The target is the antitoxin SocA-like Panacea domain-containing protein from Kocuria sp. SM24M-10.

Target sequence: MATAHDVAAYILAGNGPMTAMKLQKLCYYSQAFSLAWFNEPVFNNRIEAWTNGPVVRDLWLSHKGQFNVSEISEGKPEALSNRERGIIDAVLEAMGGLTGKQLSDRTHSEGPWAKNYDGDDAFPNGEITHEELAHYYRQVANA

Starting nanobody, numbered sequentially along the chain: EVQLVESGGGLVQAGGSLRLSCVASGITVRRGILAWYRQPPGNERDWVATIIGGLTRYADSVKGRFTVSRDNAKNTLYLQMNSLEPEDTATYYCWDWLNDIWGQGTLVTVSS

A model of the two together, with the target as the first chain:
């Protein structure tokens, strides 16, 4: 099983440095669409509903305090399967032109974040589950 | 301003083929999360297919008969419909999920 760090490293290797907010949201949407389309997670790292949208908490620990991120040294892009790389590439092509703020604002209007956001900073923050991601983003197919 | 304009609908006999076009402006189809939906007469809109950055998914009812493709130079999304059946009769819409923009639709009628 790949990790969120592997996904983040893959994104950075192919697209160069970006804001931490953008990186987090691209990892989020990669997981969301993998679950929606293949019923398979890319990673098992916990996703939480924070003020600025969904956050992969373990990934945040690797970049906290950084506005721009150029590398995630724990990540191994080679751990990703062809299927996993395919969905990440599709997400990057479709959404990679959006800013971190645009991506964050979008997540605020979507059910997984809205359902689980309870106001900030309490540990643990509300978890966005695999089941919620699969269900909500499958609706792109059923809207 | 984002616009989507469908065309290519018409009357076709069962077993026939038809290709629908969705011409986009204000966005590029290369970068879109775009879908085809259809609304049969007197029914709700049903999902047909979605394309995300070149990766496609199809409803089970059309899998193997319908194909989505893009022409990035013409900024156009296509729906190739083969082996058409009377239950495929509907108004077909394209949709841009990122901007929540629908086209006006194009009517497909499949006669028995």
């Amino acid at each position: 099983m790949a990790t969120a760090h592997d996904v983040a490293a893959y994104i950075l290797a192919g697209n160069g440095p970006m804001t931490a907010m953008k990186l987090q949201k691209l990892c989020y949407y990669s997981q969301a669409f993998s679950l929606a389309w293949f019923n398979e997670p890319v990673f098992n790292n916990r996703i939480e509903a924070w003020t600025n949208g969904p956050v992969v908490r373990d990934l945040w620990l690797s970049h906290k305090g950084q506005f721009n991120v150029s590398e995630i040294s724990e990540g191994k892009p080679e751990a990703l399967s062809n299927r996993e790389r395919g969905i990440i590439d599709a997400v990057l092509e479709a959404m990679g032109g959006l800013t971190g703020k645009q991506l964050s604002d979008r997540t605020h209007s979507e059910g997984p974040w809205a359902k689980n956001y309870d106001g900030d900073d309490a540990f643990p923050n509300g978890e966005i589950t695999h089941e919620e991601l699969a269900h909500y983003y499958r609706q792109v197919a059923n809207a | 301003e984002v616009q989507l304009v469908e065309s290519g609908g018409g009357l076709v006999q069962a077993g026939g083929s038809l290709r629908l076009s969705c011409v986009a402006s204000g966005i590029t189809v290369r970068r879109g999360i775009l879908a085809w939906y259809r609304q049969p007469p007197g029914n709700e809109r049903d999902w047909v297919a979605t394309i995300i950055g070149g990766l496609t998914r199809y409803a089970d009812s059309v899998k193997g008969r319908f194909t989505v493709s893009r022409d990035n130079a013409k900024n156009t999304l296509y729906l190739q419909m083969n082996s058409l059946e009377p239950e495929d009769t509907a108004t077909y819409y394209c949709w841009d999920w990122l901007n929540d923009i629908w086209g006006q639709g194009t009517l497909v009628t499949v006669s028995s």

All structures and outcomes here are computed predictions, and none has been confirmed by experiment.

## Design 1: R31K and L55V

Does combining R31K in the binder's CDR1 with L55V in CDR2 favour or disfavour predicted binding?

It strongly disfavours it, so the starting nanobody remains the working design. Binder L55 lies against a hydrophobic patch of target W37, F38, I87 and A90, while binder R31 only grazes the target. The variant cannot be placed with confidence. Valine may be too short for the patch, though the two mutations cannot be judged separately.

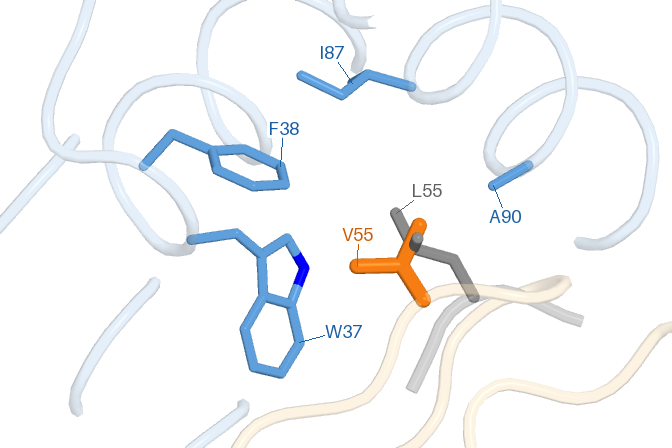
L55V beside target W37, F38, I87 and A90, with the old side chain in gray, the new one in orange and target residues in blue. Only one of the repeated predictions is pictured each time, with dashes for its possible hydrogen bonds; the text goes by what most predictions agree on, which may be fewer bonds.

## Design 2: L98N

What is the expected affinity change for L98N in CDR3?

A large decrease, and the mutation is dropped. Binder L98 rests against target R106 and hydrogen bonds to it through its own backbone. With asparagine, no reliable complex emerges. Asparagine could in principle make the same backbone bond, which suggests that the nonpolar side chain is what matters.

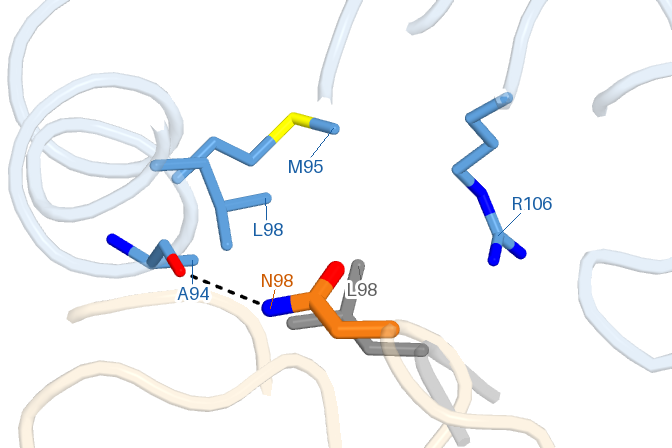
Binder L98N with target A94, M95, L98 and R106.

## Design 3: G32K and W95F

Might a variant with G32K in CDR1 and W95F in CDR3 be expected to bind more poorly?

Yes, poorer binding is expected, and neither mutation is kept. Binder G32 brushes target A94, whereas lysine finds no steady partner. Binder F95, like the tryptophan before it, only skims target V140. The clearer losses are elsewhere: binder R30 loses its salt bridge to target E93, and framework W47 loses its packing and hydrogen bond with target A141. The harm may therefore be indirect.

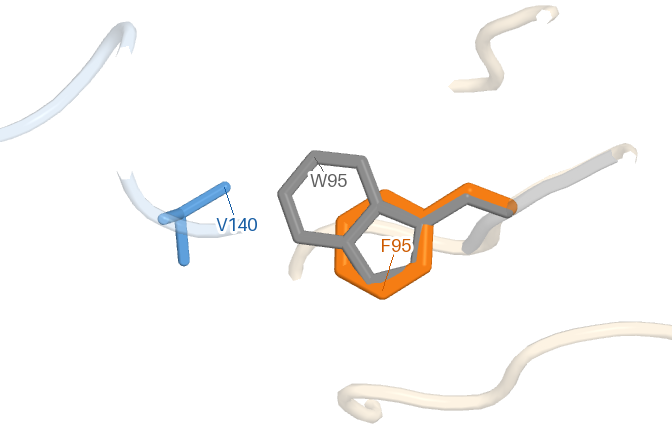
W95F near target V140, with the old binder laid onto the new pose.

## Design 4: R31Y and L55I

Is the pairing of R31Y with L55I predicted to help or hinder binding?

It is predicted to hinder it greatly, and the working design stands. The variant has no dependable binding position. Isoleucine is as hydrophobic as leucine but, like valine, branches next to the backbone, which may fit poorly against target W37 and F38. The bulky tyrosine could also be responsible.

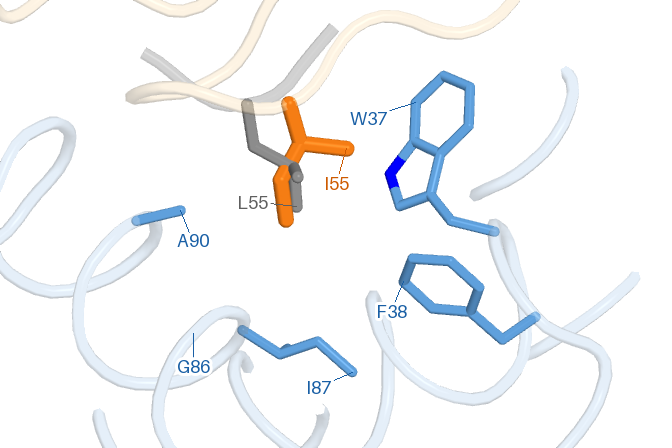
L55I with target W37, F38, G86, I87 and A90.

## Design 5: R31H and G32S

What affinity change is expected from R31H and G32S, neighbours in CDR1?

An increase, and this becomes the working design. Where binder R31 only grazed the helix around target E93, histidine hydrogen bonds to that residue's backbone. Binder R30 also adds packing to its salt bridge with target E93, while binder S32, like glycine, just brushes target A94. The loop seems better seated, but neither mutation alone can take the credit.

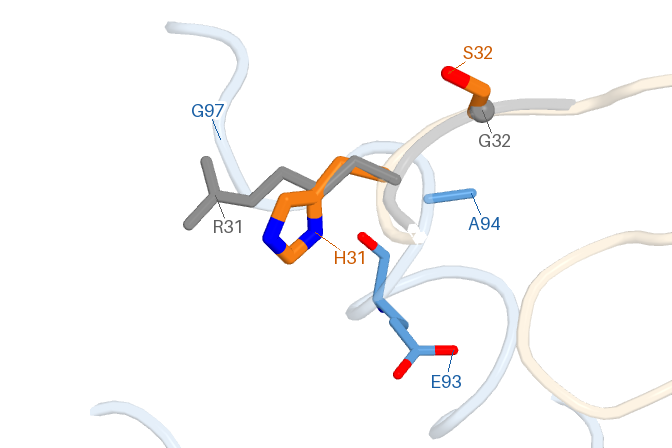
R31H and G32S with target E93, A94 and G97.

## Design 6: H31R and I52M

Might reverting CDR1 with H31R while adding I52M in CDR2 be expected to weaken binding?

No; predicted binding is similar, and the working design is unchanged. Arginine gives up the hydrogen bond to target E93. Methionine keeps isoleucine's contacts with target F33, W37 and A90 and also reaches V91, while binder T50 and W97 gain hydrogen bonds. Gains and losses may cancel, or both mutations may matter little.

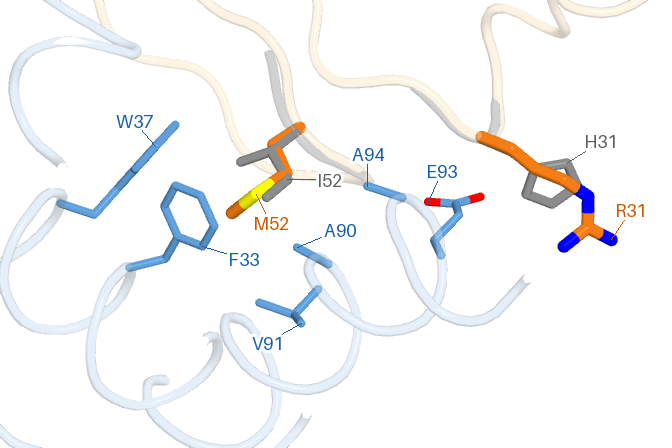
I52M and H31R with target F33, W37, A90, V91, E93 and A94.

## Design 7: I52F

Does I52F alone favour or disfavour predicted binding?

It favours it, and F52 joins the working design. Phenylalanine retains the contacts with target F33, W37 and A90 and extends to I87, V91 and A94. Nearby, binder T50 gains a hydrogen bond to the backbone of target V140. The broad ring probably fills this aromatic and aliphatic pocket between helices more completely than isoleucine does.

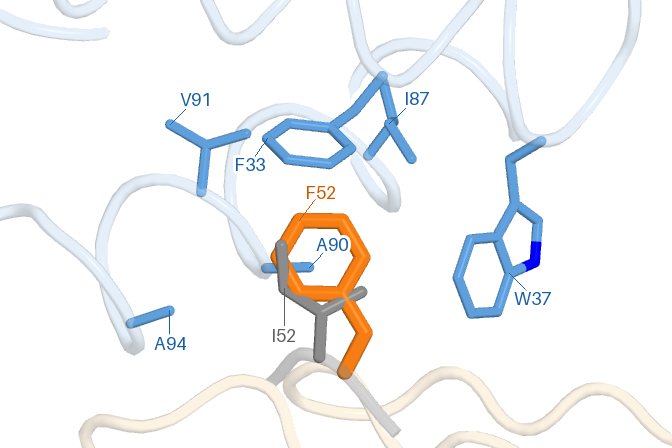
I52F with target F33, W37, I87, A90, V91 and A94.

## Design 8: H31N and A35Y

How is affinity expected to change with H31N and A35Y in CDR1?

It is expected to fall sharply, and both mutations are discarded. Binder H31 hydrogen bonds to the backbone of target E93, and binder A35 lies just within reach of target V140. The variant gives no trustworthy complex to compare. Tyrosine may not fit in alanine's space, although the asparagine could contribute too.

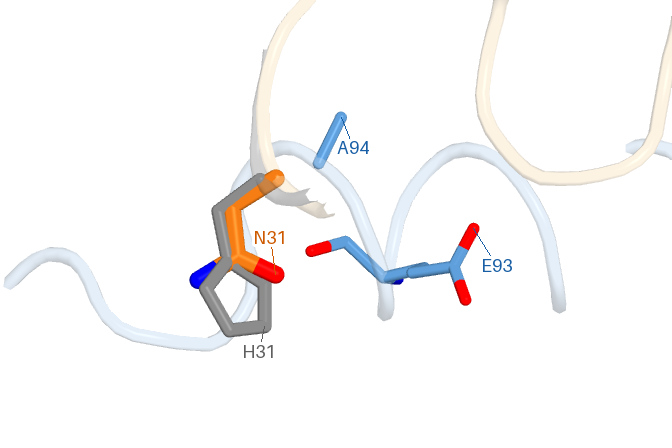
H31N near target E93 and A94, with the variant laid onto the earlier design's pose.

## Design 9: R30S and D100N

Might R30S in CDR1 with D100N in CDR3 be expected to give poorer binding?

No; binding is predicted to improve, and both mutations are carried forward. Serine still lies against target E93 but cannot make arginine's salt bridge, and binder H31 loses its hydrogen bond there. Binder position 100 has no steady contact before or after. Meanwhile, binder W97 gains a hydrogen bond to target Q139, and binder L98 trades target M95 for target L98. Better seating of CDR3 may outweigh the losses, but which mutation drives it is unknown.

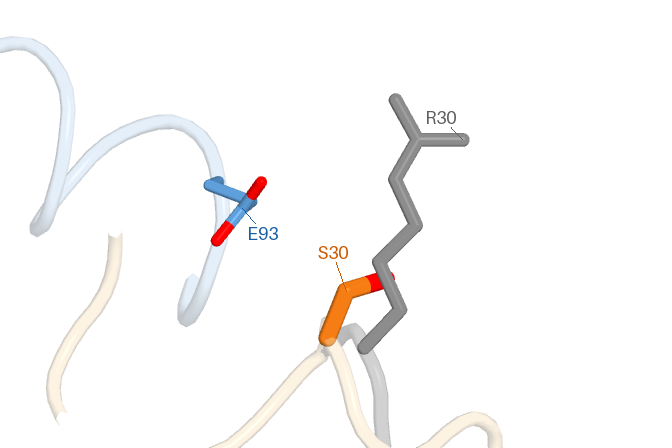
R30S beside target E93.

## Design 10: G53I

Does G53I in CDR2 work for or against predicted binding?

Heavily against it, so glycine stays. Binder G53 grazes target A90 and E93. Isoleucine makes firmer contact with target A90, but binder S30 loses target E93, binder T50 loses its hydrogen bond, and binder R57 comes close to the similarly charged target R138. Glycine may provide clearance or a backbone turn that a branched side chain cannot.

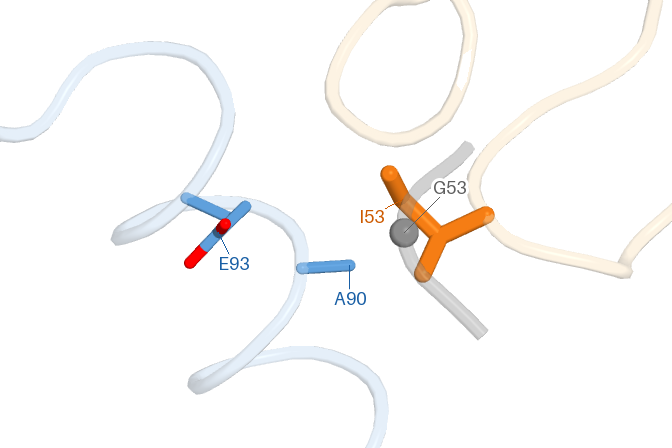
G53I with target A90 and E93.

## Design 11: L55Q and N99A

What is the expected affinity change for L55Q in CDR2 with N99A in CDR3?

A large decrease, and neither is kept. Binder L55 covers target W37, F38 and I87, whereas glutamine retains only W37. Binder position 99 has no steady contact in either form, though nearby W97 loses its bond to target Q139. A polar amide probably suits the hydrophobic patch badly, but an indirect effect of N99A remains possible.

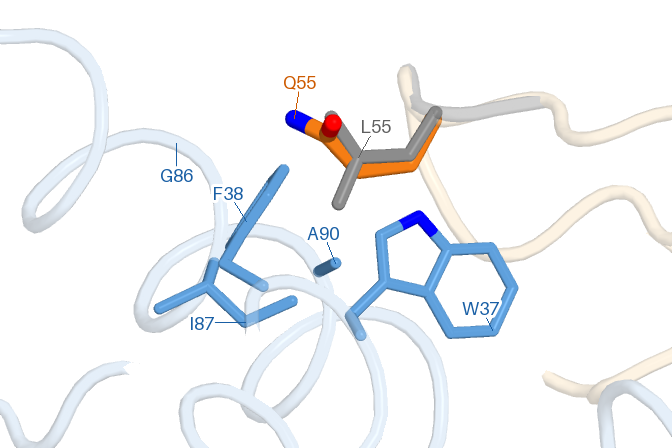
L55Q with target W37, F38, G86, I87 and A90.

## Design 12: S32G

Might restoring the original glycine with S32G be expected to weaken binding?

Yes, much poorer binding is expected, so serine stays. Both residues merely brush target A94, so direct contact does not explain the result. Elsewhere, binder S30 and T50 lose packing against target E93 and V140 respectively, and binder W97 loses its bond to target Q139. Glycine's flexibility may unsettle CDR1, hinting that serine contributed in design 5.

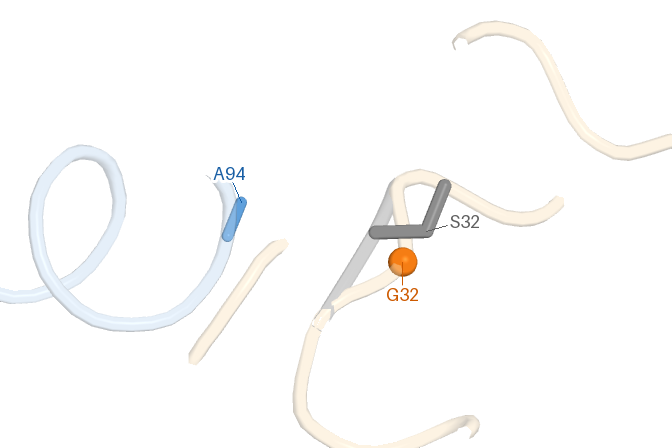
S32G beside target A94.

## Design 13: S30T and F52A

Do S30T and F52A together favour or disfavour predicted binding?

They strongly disfavour it and are dropped. Of the pocket that binder F52 fills, alanine reaches only target F33 and W37, losing I87, A90, V91 and A94. Threonine only skims target E93, and the binder shifts on the target. The emptied pocket is the likelier cause, though it is not tested alone.

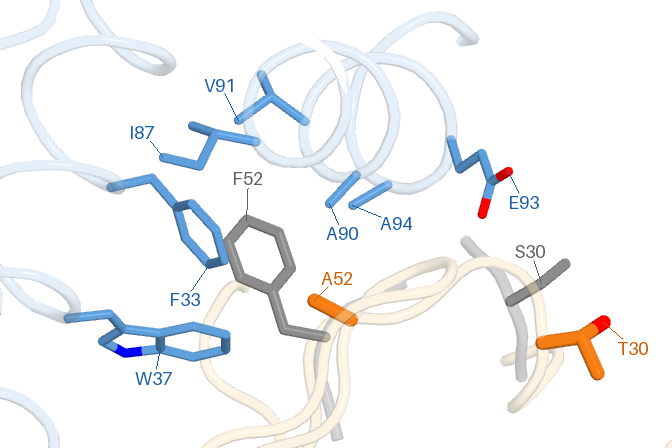
F52A and S30T with target F33, W37, I87, A90, V91, E93 and A94.

## Design 14: F52P

What affinity change is expected from F52P?

A steep decrease, and F52 is retained. The prediction no longer settles on a credible complex. Proline's small ring is unlikely to span the pocket from target W37 to A94, and its constrained backbone may also distort CDR2.

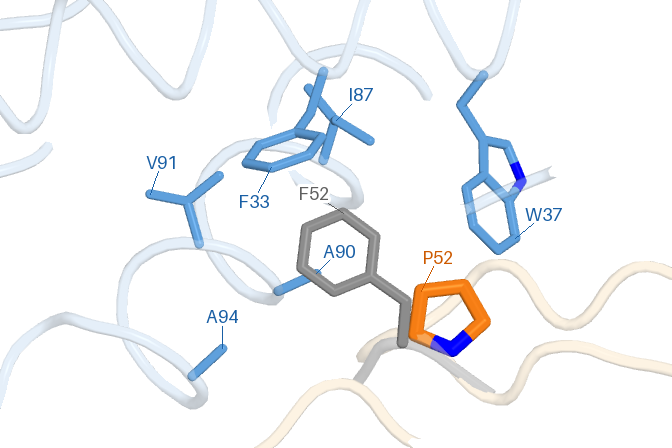
F52P with target F33, W37, I87, A90, V91 and A94, with the variant laid onto the earlier design's pose.

## Design 15: F52V and W97L

Might F52V combined with W97L in CDR3 be expected to bind more poorly?

Yes, far poorer binding is predicted, and the working design stands. Binder W97 spreads across target F33, M95, R106, Y137, Q139 and V140 and hydrogen bonds to Q139. Leucine offers less surface and no side-chain hydrogen bond donor, while valine probably underfills the other pocket. The variant's placement is too uncertain to show which loss matters more.

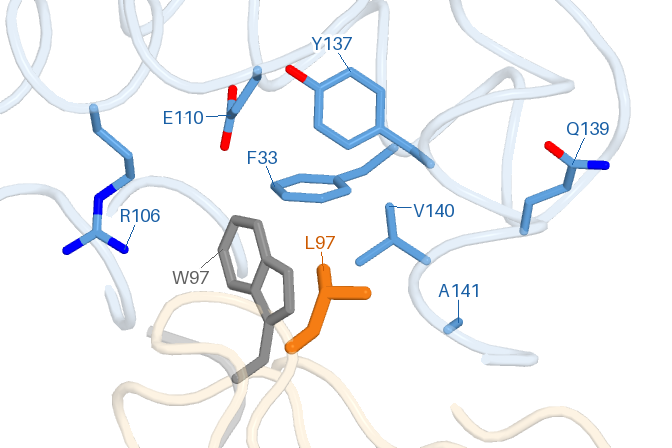
W97L with target F33, R106, E110, Y137, Q139, V140 and A141.

## Design 16: I33L and L98F

Are I33L in CDR1 and L98F in CDR3 predicted to help or hinder binding?

They are predicted to hinder it, and neither is adopted. Binder L33 keeps isoleucine's contacts with target F33 and V140. Binder F98 holds on to target R106 but exchanges target L98 for A94 and M95. Elsewhere, binder F52 loses target I87, and binder T50 moves its hydrogen bond from target V140 to A141. The new shapes may nudge CDR2 out of its best fit.

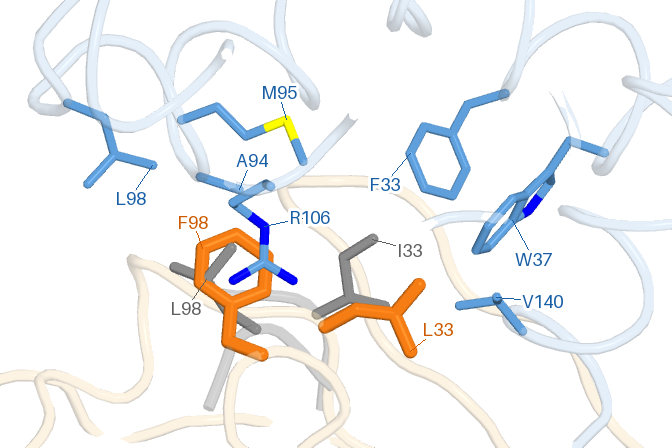
Binder L98F and I33L with target F33, W37, A94, M95, L98, R106 and V140.

## Design 17: L55I and R57Y

What is the expected affinity change for L55I with R57Y, both in CDR2?

A large decrease, and both are rejected. Binder L55 and R57 both lie against target W37, with the arginine also reaching target A141. No convincing bound arrangement is found for the variant. L55I has now fared badly with different partners, suggesting that leucine's shape matters, although it is never tested alone.

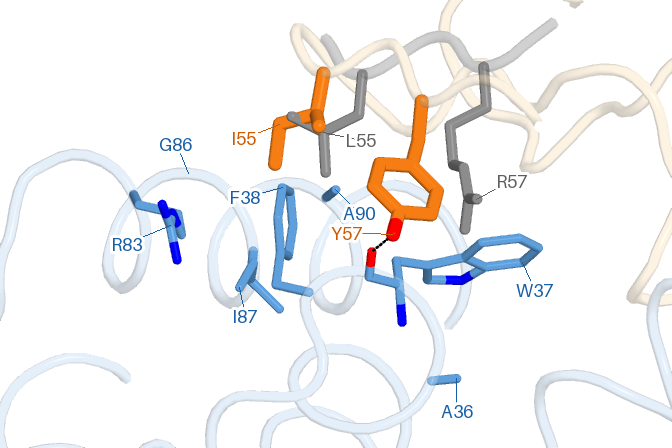
L55I and R57Y with target A36, W37, F38, R83, G86, I87 and A90.

## The final design and what the target wants

The best overall is design 9, which carries R30S, R31H, G32S, I52F and D100N and is predicted to bind far better than the starting nanobody.

Final sequence: EVQLVESGGGLVQAGGSLRLSCVASGITVSHSILAWYRQPPGNERDWVATIFGGLTRYADSVKGRFTVSRDNAKNTLYLQMNSLEPEDTATYYCWDWLNNIWGQGTLVTVSS

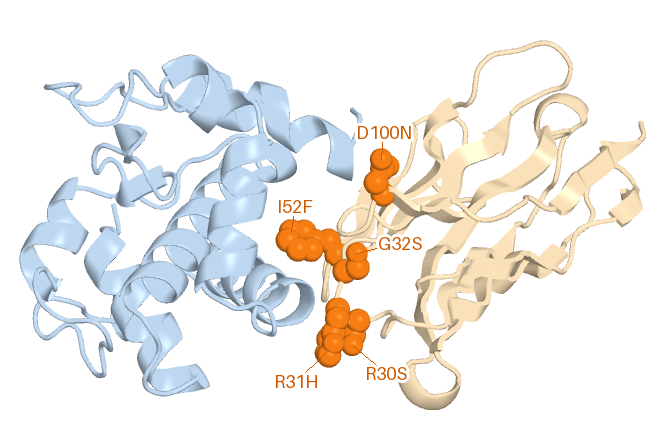
The whole final complex, with the target in pale blue, the binder in pale orange and the side chains that differ from the start as orange spheres.

The predictions favour a largely hydrophobic interface built around binder F52 and W97. The evidence is clearest at position 52, where phenylalanine fills the pocket of target F33, W37, I87, A90, V91 and A94. Binder W97 supplies a broad ring and a hydrogen bond to target Q139. Around these, the predictions favour leucine at binder position 55, against target W37, F38 and I87, and leucine at binder position 98, against target R106. Binder I33, W47 and R57 add further packing.

Polar support in the modelled complex comes from binder T50, bonded to the backbone of target V140, and framework R70, in a salt bridge with target E93. Binder S32 and G53 are also favoured despite scant contact, probably for loop shape.

The predictions argue against small residues or proline at binder position 52, asparagine at 98, glycine at 32 and a bulky branched side chain at 53. Replacing L55, R57 or W97, or enlarging A35, also looks risky, though that evidence comes only from paired mutations.